# Mutating a nanobody against a DUF4878 domain-containing protein

Target, a DUF4878 domain-containing protein from Methanofollis fontis (possibly a single domain of it): MNEDAIWDLLSADAQSKESKDSIYNTIYGIYSQGTKPYDYEITNIDETGAKAIVYVSIKSKVQGYKITSDLEVPFVFEDETWKIDDFVVLI

Starting binder, a 122-residue nanobody: QVQLQESGGGLVQAGGSLRLSCAASGNLYNIYLMGWYRQAPGKEREFVAGIRRSGTRQYADSVKGRFTISRDNAKNTVYLQMNSLKPEDTAVYYCAVILFDRELGRFIDEYWGQGTQVTVSS

The two are predicted to dock like this:
Amino acid sequence: MNEDAIWDLLSADAQSKESKDSIYNTIYGIYSQGTKPYDYEITNIDETGAKAIVYVSIKSKVQGYKITSDLEVPFVFEDETWKIDDFVVLI
Amino acid sequence: QVQLQESGGGLVQAGGSLRLSCAASGNLYNIYLMGWYRQAPGKEREFVAGIRRSGTRQYADSVKGRFTISRDNAKNTVYLQMNSLKPEDTAVYYCAVILFDRELGRFIDEYWGQGTQVTVSS
């Protein structure tokens, strides 16, 4: 797992609430359980200035059945790029 | 250490609606998911809908578009609005609370309600 890559996608505020070890433990513990994403769709983007909310619908296969997960991913523009403004939304 | 109080359910005509609720109390620090599973006679229990701590809503494809999950954070209560009910939705519906410990990096516990019968007649 490349925890440095995930860390670098987070905004400074999101990083202030986490540690690299916390991110690693959480991602490994949740996503090693066999949920397999196979498709996604961005269904809306609400952008206001340096902030945005990206609405994502993710389709996954879970042990013989399919689910859809609807996420609201906050982004902030900083350091000349868009960063994820809350890690907890990804879990 | 988590107590669940669920309500709702009953008998309804096809095309009708029902609303289930599930209130959680006790040690709620590690909640990862609150939601519902269902089990029809002779079938395995299956996921219906859930809401993550983050607010992410999850639905089985068989109910997406007809069922809506929501949460009242002040009451630690989730609601399942079931619209356009079909006879195939007939089952015992179980509230579930799933805990994940971020310090240990693993799922640690799950709690289940007693179940409530939903019967959809044609």

Numbering is sequential along each chain, with no antibody scheme. All structures and binding changes here are computed predictions, not measurements.

The site combines a strand with a helical surface. Binder CDR2 and nearby framework residues lie along target Y65 to L71, with backbone hydrogen bonds to K66, T68 and D70. CDR2 also reaches target V88, V89 and I91, while CDR3 meets E18, S22, T26, G29, I30 and Q33. Each step mutates the incumbent, the best design so far.

## Step 1: T56L

With T56L in place, the target is predicted to be engaged worse than by the incumbent. In CDR2, T56 rests against target L71. Leucine keeps that contact and adds S69, and binder E46 now meets target Y65. These added contacts do not explain the decline.

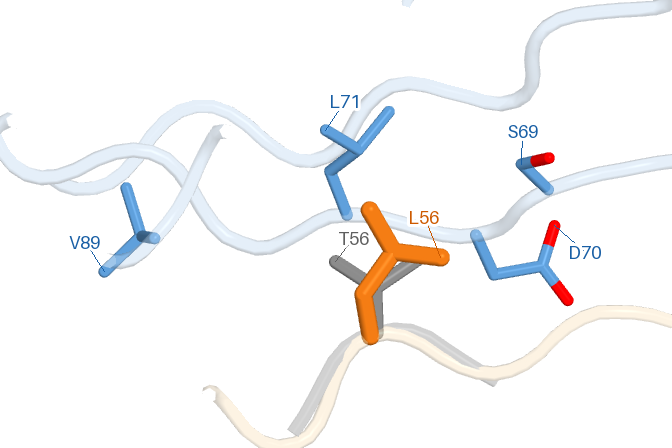
T56L near target S69, L71 and V89, with the old side chain gray, the new one orange and target residues blue. The close-ups each come from a single predicted structure, whose polar contacts are dashed; the description keeps to bonds found in a majority of the models.

## Step 2: F107Y

The F107Y variant is modelled as engaging the target less strongly than the incumbent. Both rings at this CDR3 position touch target I30 and Q33. The added hydroxyl finds no hydrogen-bond partner on the target, so it may pay a desolvation cost without return.

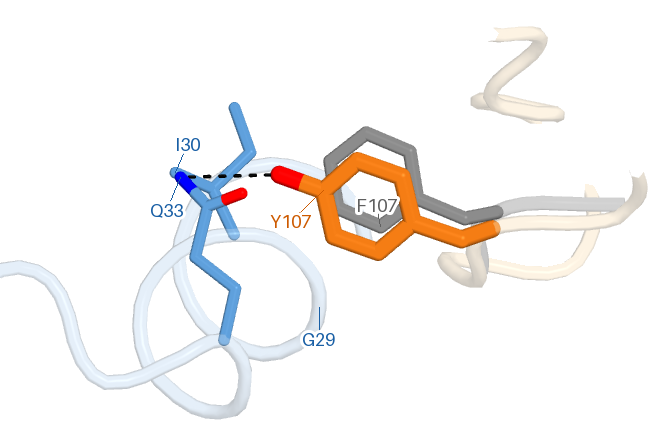
F107Y beside target G29, I30 and Q33.

## Step 3: Y59L

Predicted summary for Y59L: a neutral change. This CDR2 residue bonds to target T68 backbone to backbone, which leucine does equally well. Elsewhere, binder K64 loses its salt bridge to target D70, and binder R102 gains contact with target F87. The starting design stays.

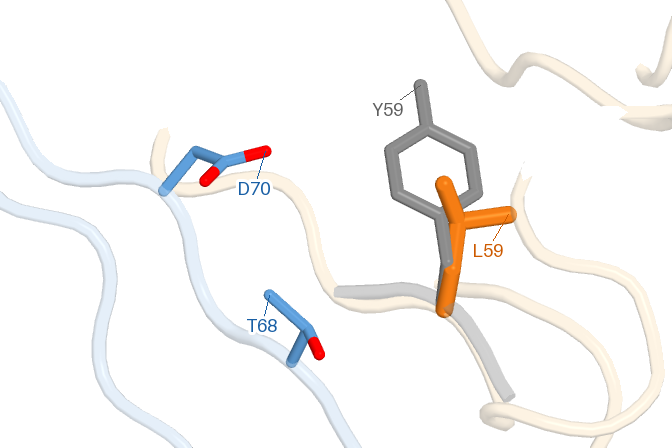
Y59L beside target T68 and D70.

## Step 4: Y29S+N30G+R52K

With Y29S+N30G+R52K, computed affinity roughly matches the incumbent's. CDR1 positions 29 and 30 make no lasting target contact before or after. In CDR2, lysine reproduces arginine's contact with target I91 and its hydrogen bond to that backbone, plausibly because both are long, cationic donors. Binder Y32 also bonds to the I91 backbone, and R102 touches target F87. The set is not kept.

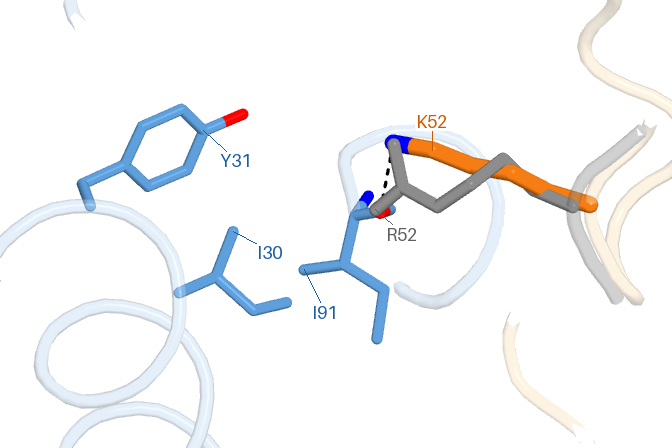
R52K among target I30, Y31 and I91.

## Step 5: T56I

Against the incumbent, T56I likely wins on predicted binding. Where threonine touches only target L71, isoleucine also reaches L90 and I91, though binder S54 lets go of target V88. Leucine has the same size but misses L90 and I91, so isoleucine's β-branched shape probably directs it into this hydrophobic cluster. T56I is carried forward.

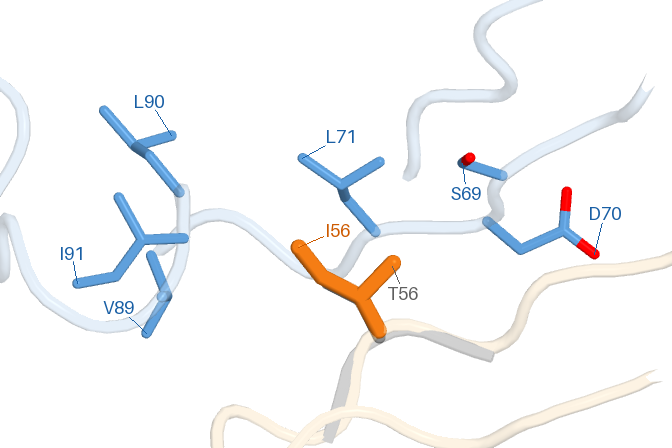
T56I with target L71, V89, L90 and I91.

## Step 6: Y59H

With Y59H in place, the model has the target engaged better than by the incumbent. The backbone bond to target T68 persists, and binder D61 gains contact with target I67. Histidine adds no contact of its own, so any benefit may be indirect, through how this segment sits along the strand. The incumbent becomes T56I+Y59H.

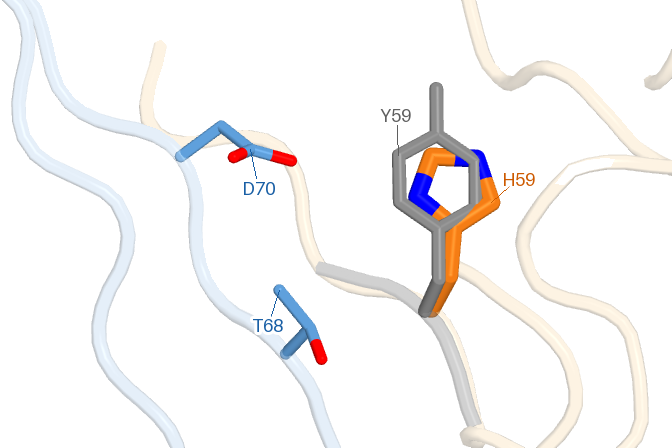
Y59H beside target T68 and D70.

## Step 7: R102V

The R102V variant is expected to engage the target less strongly than the incumbent. This CDR3 arginine forms a salt bridge with target E18, hydrogen-bonds to S22 and T26, and leans on I91. Valine only grazes T26. Short and uncharged, it apparently cannot replace that polar network.

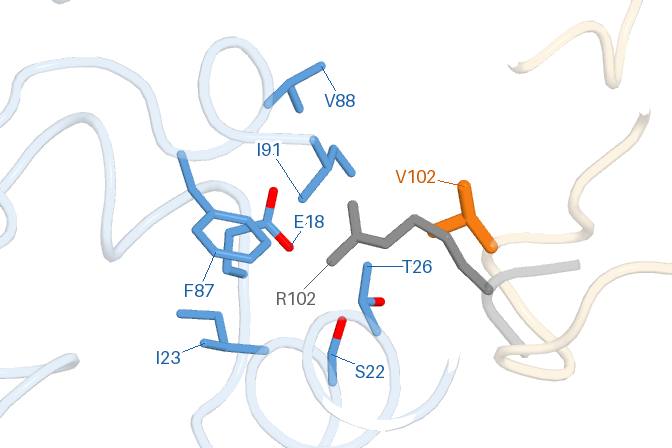
R102V with target E18, S22, T26 and I91.

## Step 8: S54P

Predicted summary for S54P: a large setback. In CDR2, S54 touches target V89, whereas proline holds no stable contact. Binder I56 also loses target L90 and I91, despite new contacts from binder R52 to I91 and R102 to F87. Proline's constrained backbone may reshape the loop and pull I56 away.

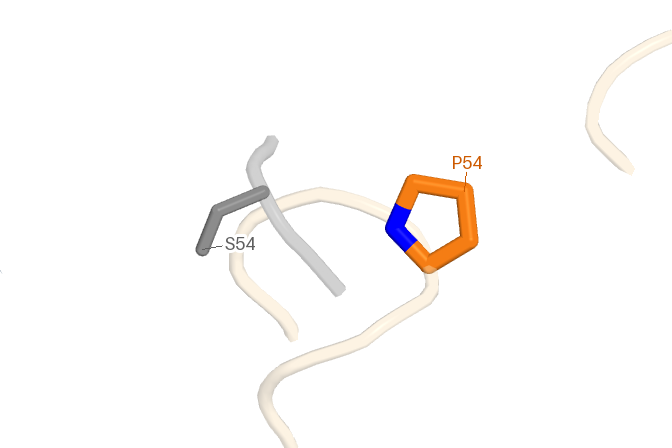
S54P, with the old binder laid onto the new pose and no target residue close enough to draw.

## Step 9: G55N

G55N leaves computed affinity about level with the incumbent's. Glycine and asparagine alike only brush target D70, suggesting that this CDR2 side chain has little to do at the interface. G55 stays.

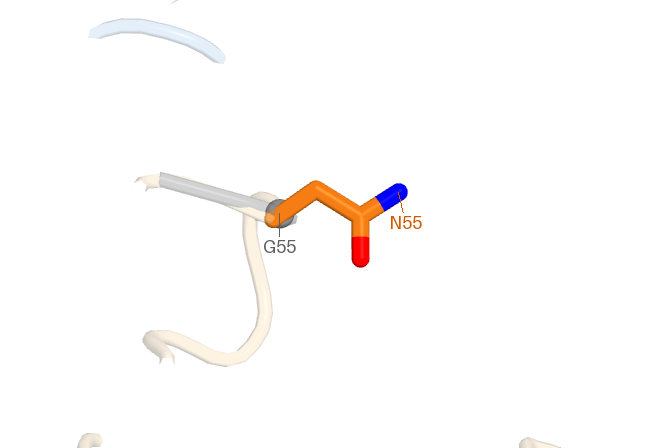
G55N, with no target residue close enough to draw.

## Step 10: S54V+R57L+R102A

Against the incumbent, S54V+R57L+R102A likely loses on predicted binding, by a wide margin. Position 54 trades target V89 for V88, and L57 in CDR2 keeps arginine's backbone bond to target D70. A102 gives up the arginine network and merely skims target N25 and T26. Binder I56 loses target L90, while R52 gains I91. Step 7 makes R102A a plausible contributor, but the shares cannot be separated.

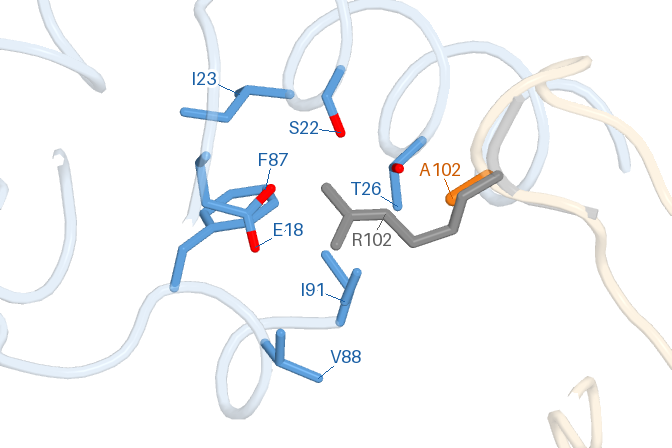
R102A with target E18, S22, T26 and I91.

## Step 11: Q58Y+H59Y+R102I

With Q58Y+H59Y+R102I in place, predicted engagement is far worse than the incumbent's. The variant cannot be placed reliably, so its contacts are unknown. It replaces the CDR2 glutamine that hydrogen-bonds to target S69, undoes step 6, and removes the charge that pairs with target E18. Any of these could contribute.

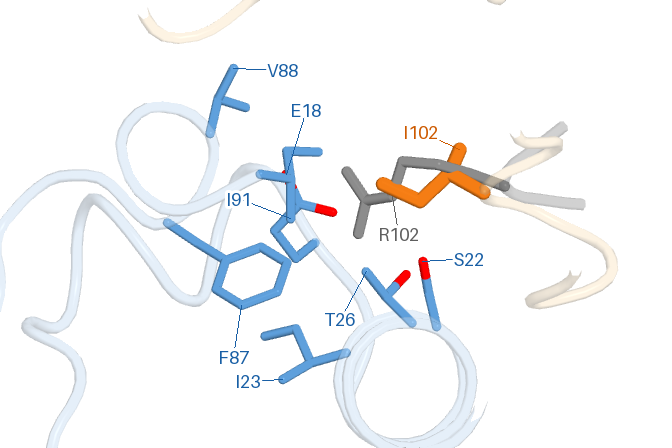
R102I with target E18, S22, T26 and I91.

## Step 12: I56M+R57K+F107D

The I56M+R57K+F107D variant is modelled as engaging the target much less strongly than the incumbent. Methionine, like leucine earlier, touches target S69 and L71 but misses L90 and I91. K57 retains the backbone bond to D70. D107 leaves target I30 and Q33, binder Y32 and F100 also lose I30, and R102 loses its bond to S22. Weakening both hydrophobic patches together may explain the size of the drop.

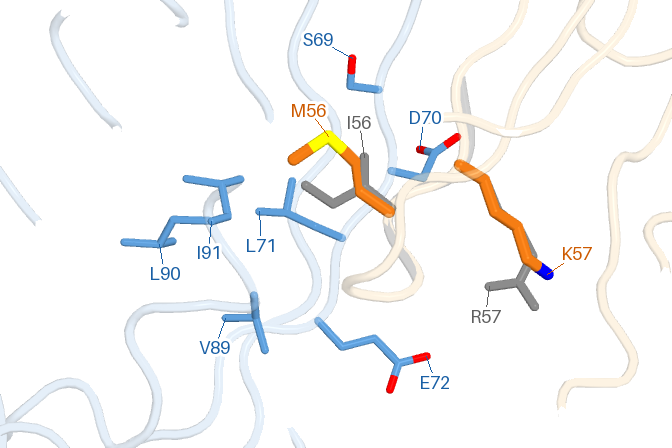
I56M+R57K with target S69, D70, L71, L90 and I91.

## Step 13: F107H

Predicted summary for F107H: a setback. Histidine loses phenylalanine's contact with target I30 and hardly reaches Q33. Binder I56 also slips off target I91, while R102 gains F87. Taken with tyrosine and aspartate, this suggests that the I30 surface prefers a nonpolar partner.

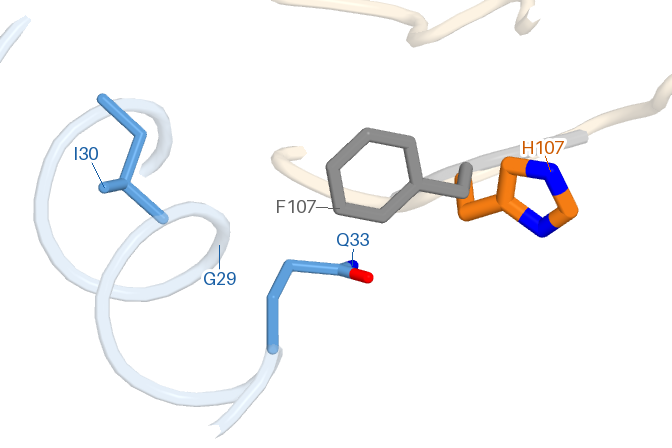
F107H beside target G29, I30 and Q33.

## Step 14: R52I+R57T+Q58D

With R52I+R57T+Q58D, computed affinity falls far below the incumbent's. No trustworthy binding arrangement emerges, so the explanation is tentative. Isoleucine cannot supply R52's side-chain hydrogen bond to the target I91 backbone. Replacing R57 and adding D58 also makes CDR2 more negative near target D70 and E72, which may be repulsive.

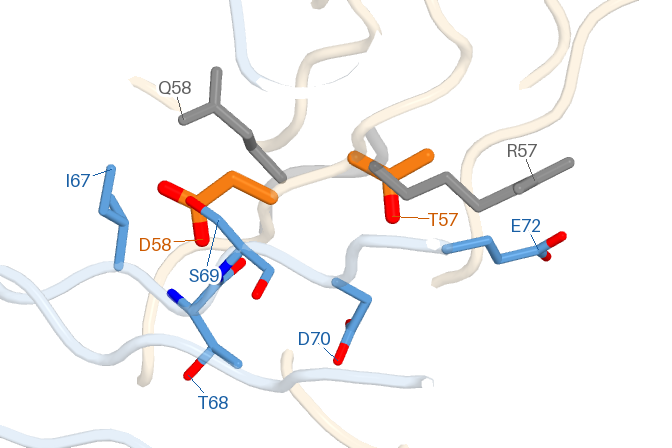
Q58D and R57T near target S69, D70 and E72, with the variant laid onto the earlier design's pose.

## Step 15: I56V

Against the incumbent, I56V likely loses on predicted binding. Valine keeps target L71 but not L90 or I91, and binder S54 returns to target V88, much as with the original threonine. Branching alone seems insufficient without isoleucine's extra carbon.

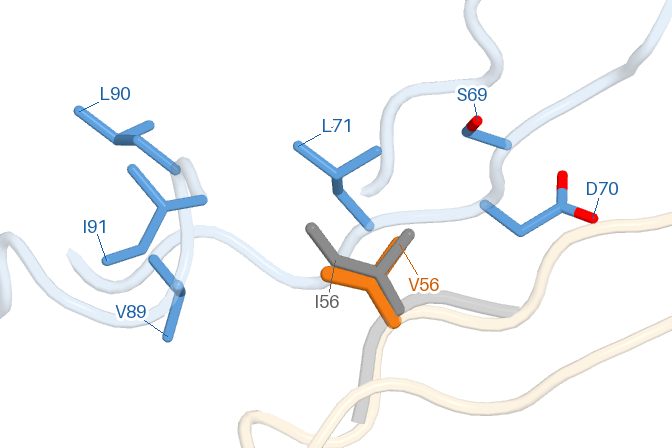
I56V with target L71, V89, L90 and I91.

## Step 16: S54W+Q58H+G105S

With S54W+Q58H+G105S in place, the target is predicted to be engaged better than by the incumbent. Tryptophan exchanges serine's contact with target V89 for V88 and I91, a hydrophobic surface suited to a broad ring. H58 preserves the hydrogen bond to target S69. In CDR3, S105 settles against target N25, which glycine only grazes.

Binder Y32 gains target I91, and R52 now hydrogen-bonds to target Y31 rather than the I91 backbone. Binder F100 loses target T26, and F107 loses Q33. All three mutations are carried forward, though none can be credited alone.

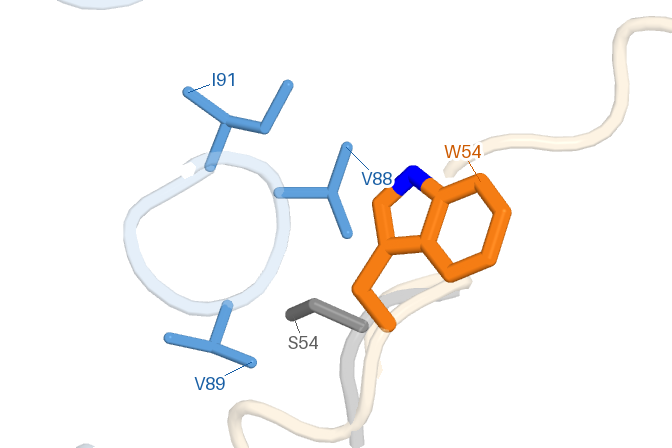
S54W with target V88, V89 and I91.

## The resulting design

The overall best is S54W+T56I+Q58H+Y59H+G105S. Its predicted binding is far better than the starting design's, and its interface is modelled with confidence.

Final sequence: QVQLQESGGGLVQAGGSLRLSCAASGNLYNIYLMGWYRQAPGKEREFVAGIRRWGIRHHADSVKGRFTISRDNAKNTVYLQMNSLKPEDTAVYYCAVILFDRELSRFIDEYWGQGTQVTVSS

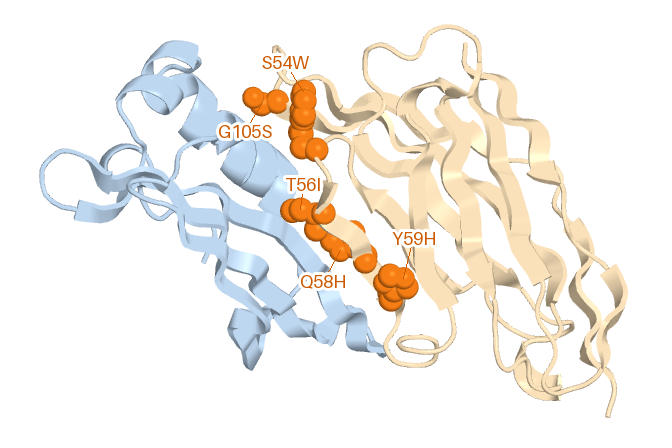
The whole final complex, target pale blue and binder pale orange, with side chains that differ from the start as orange spheres.

## What this target wants

The predictions favor hydrophobic cover on two patches. Target L71, L90 and I91 are best served by isoleucine at binder 56, with W54 alongside on V88 and I91, although W54 is tested only in combination. Target I30 takes binder Y32, F100 and F107, and phenylalanine is the best residue tried at 107.

Among polar contacts, they favor arginine at binder 102 for target E18, S22 and T26. Binder 52 appears to suit a long hydrogen-bond donor, and 58 a partner for target S69, such as glutamine or histidine. Along the target strand, binder 57, 59 and 61 supply backbone bonds, with histidine preferred at 59. Framework F47 against target Y65 and I67, and K64 against D70, complete the interface but are never varied.

The predictions argue against proline at binder 54, leucine or smaller residues at 56, polar replacements at 107, and aliphatic substitutes for R102.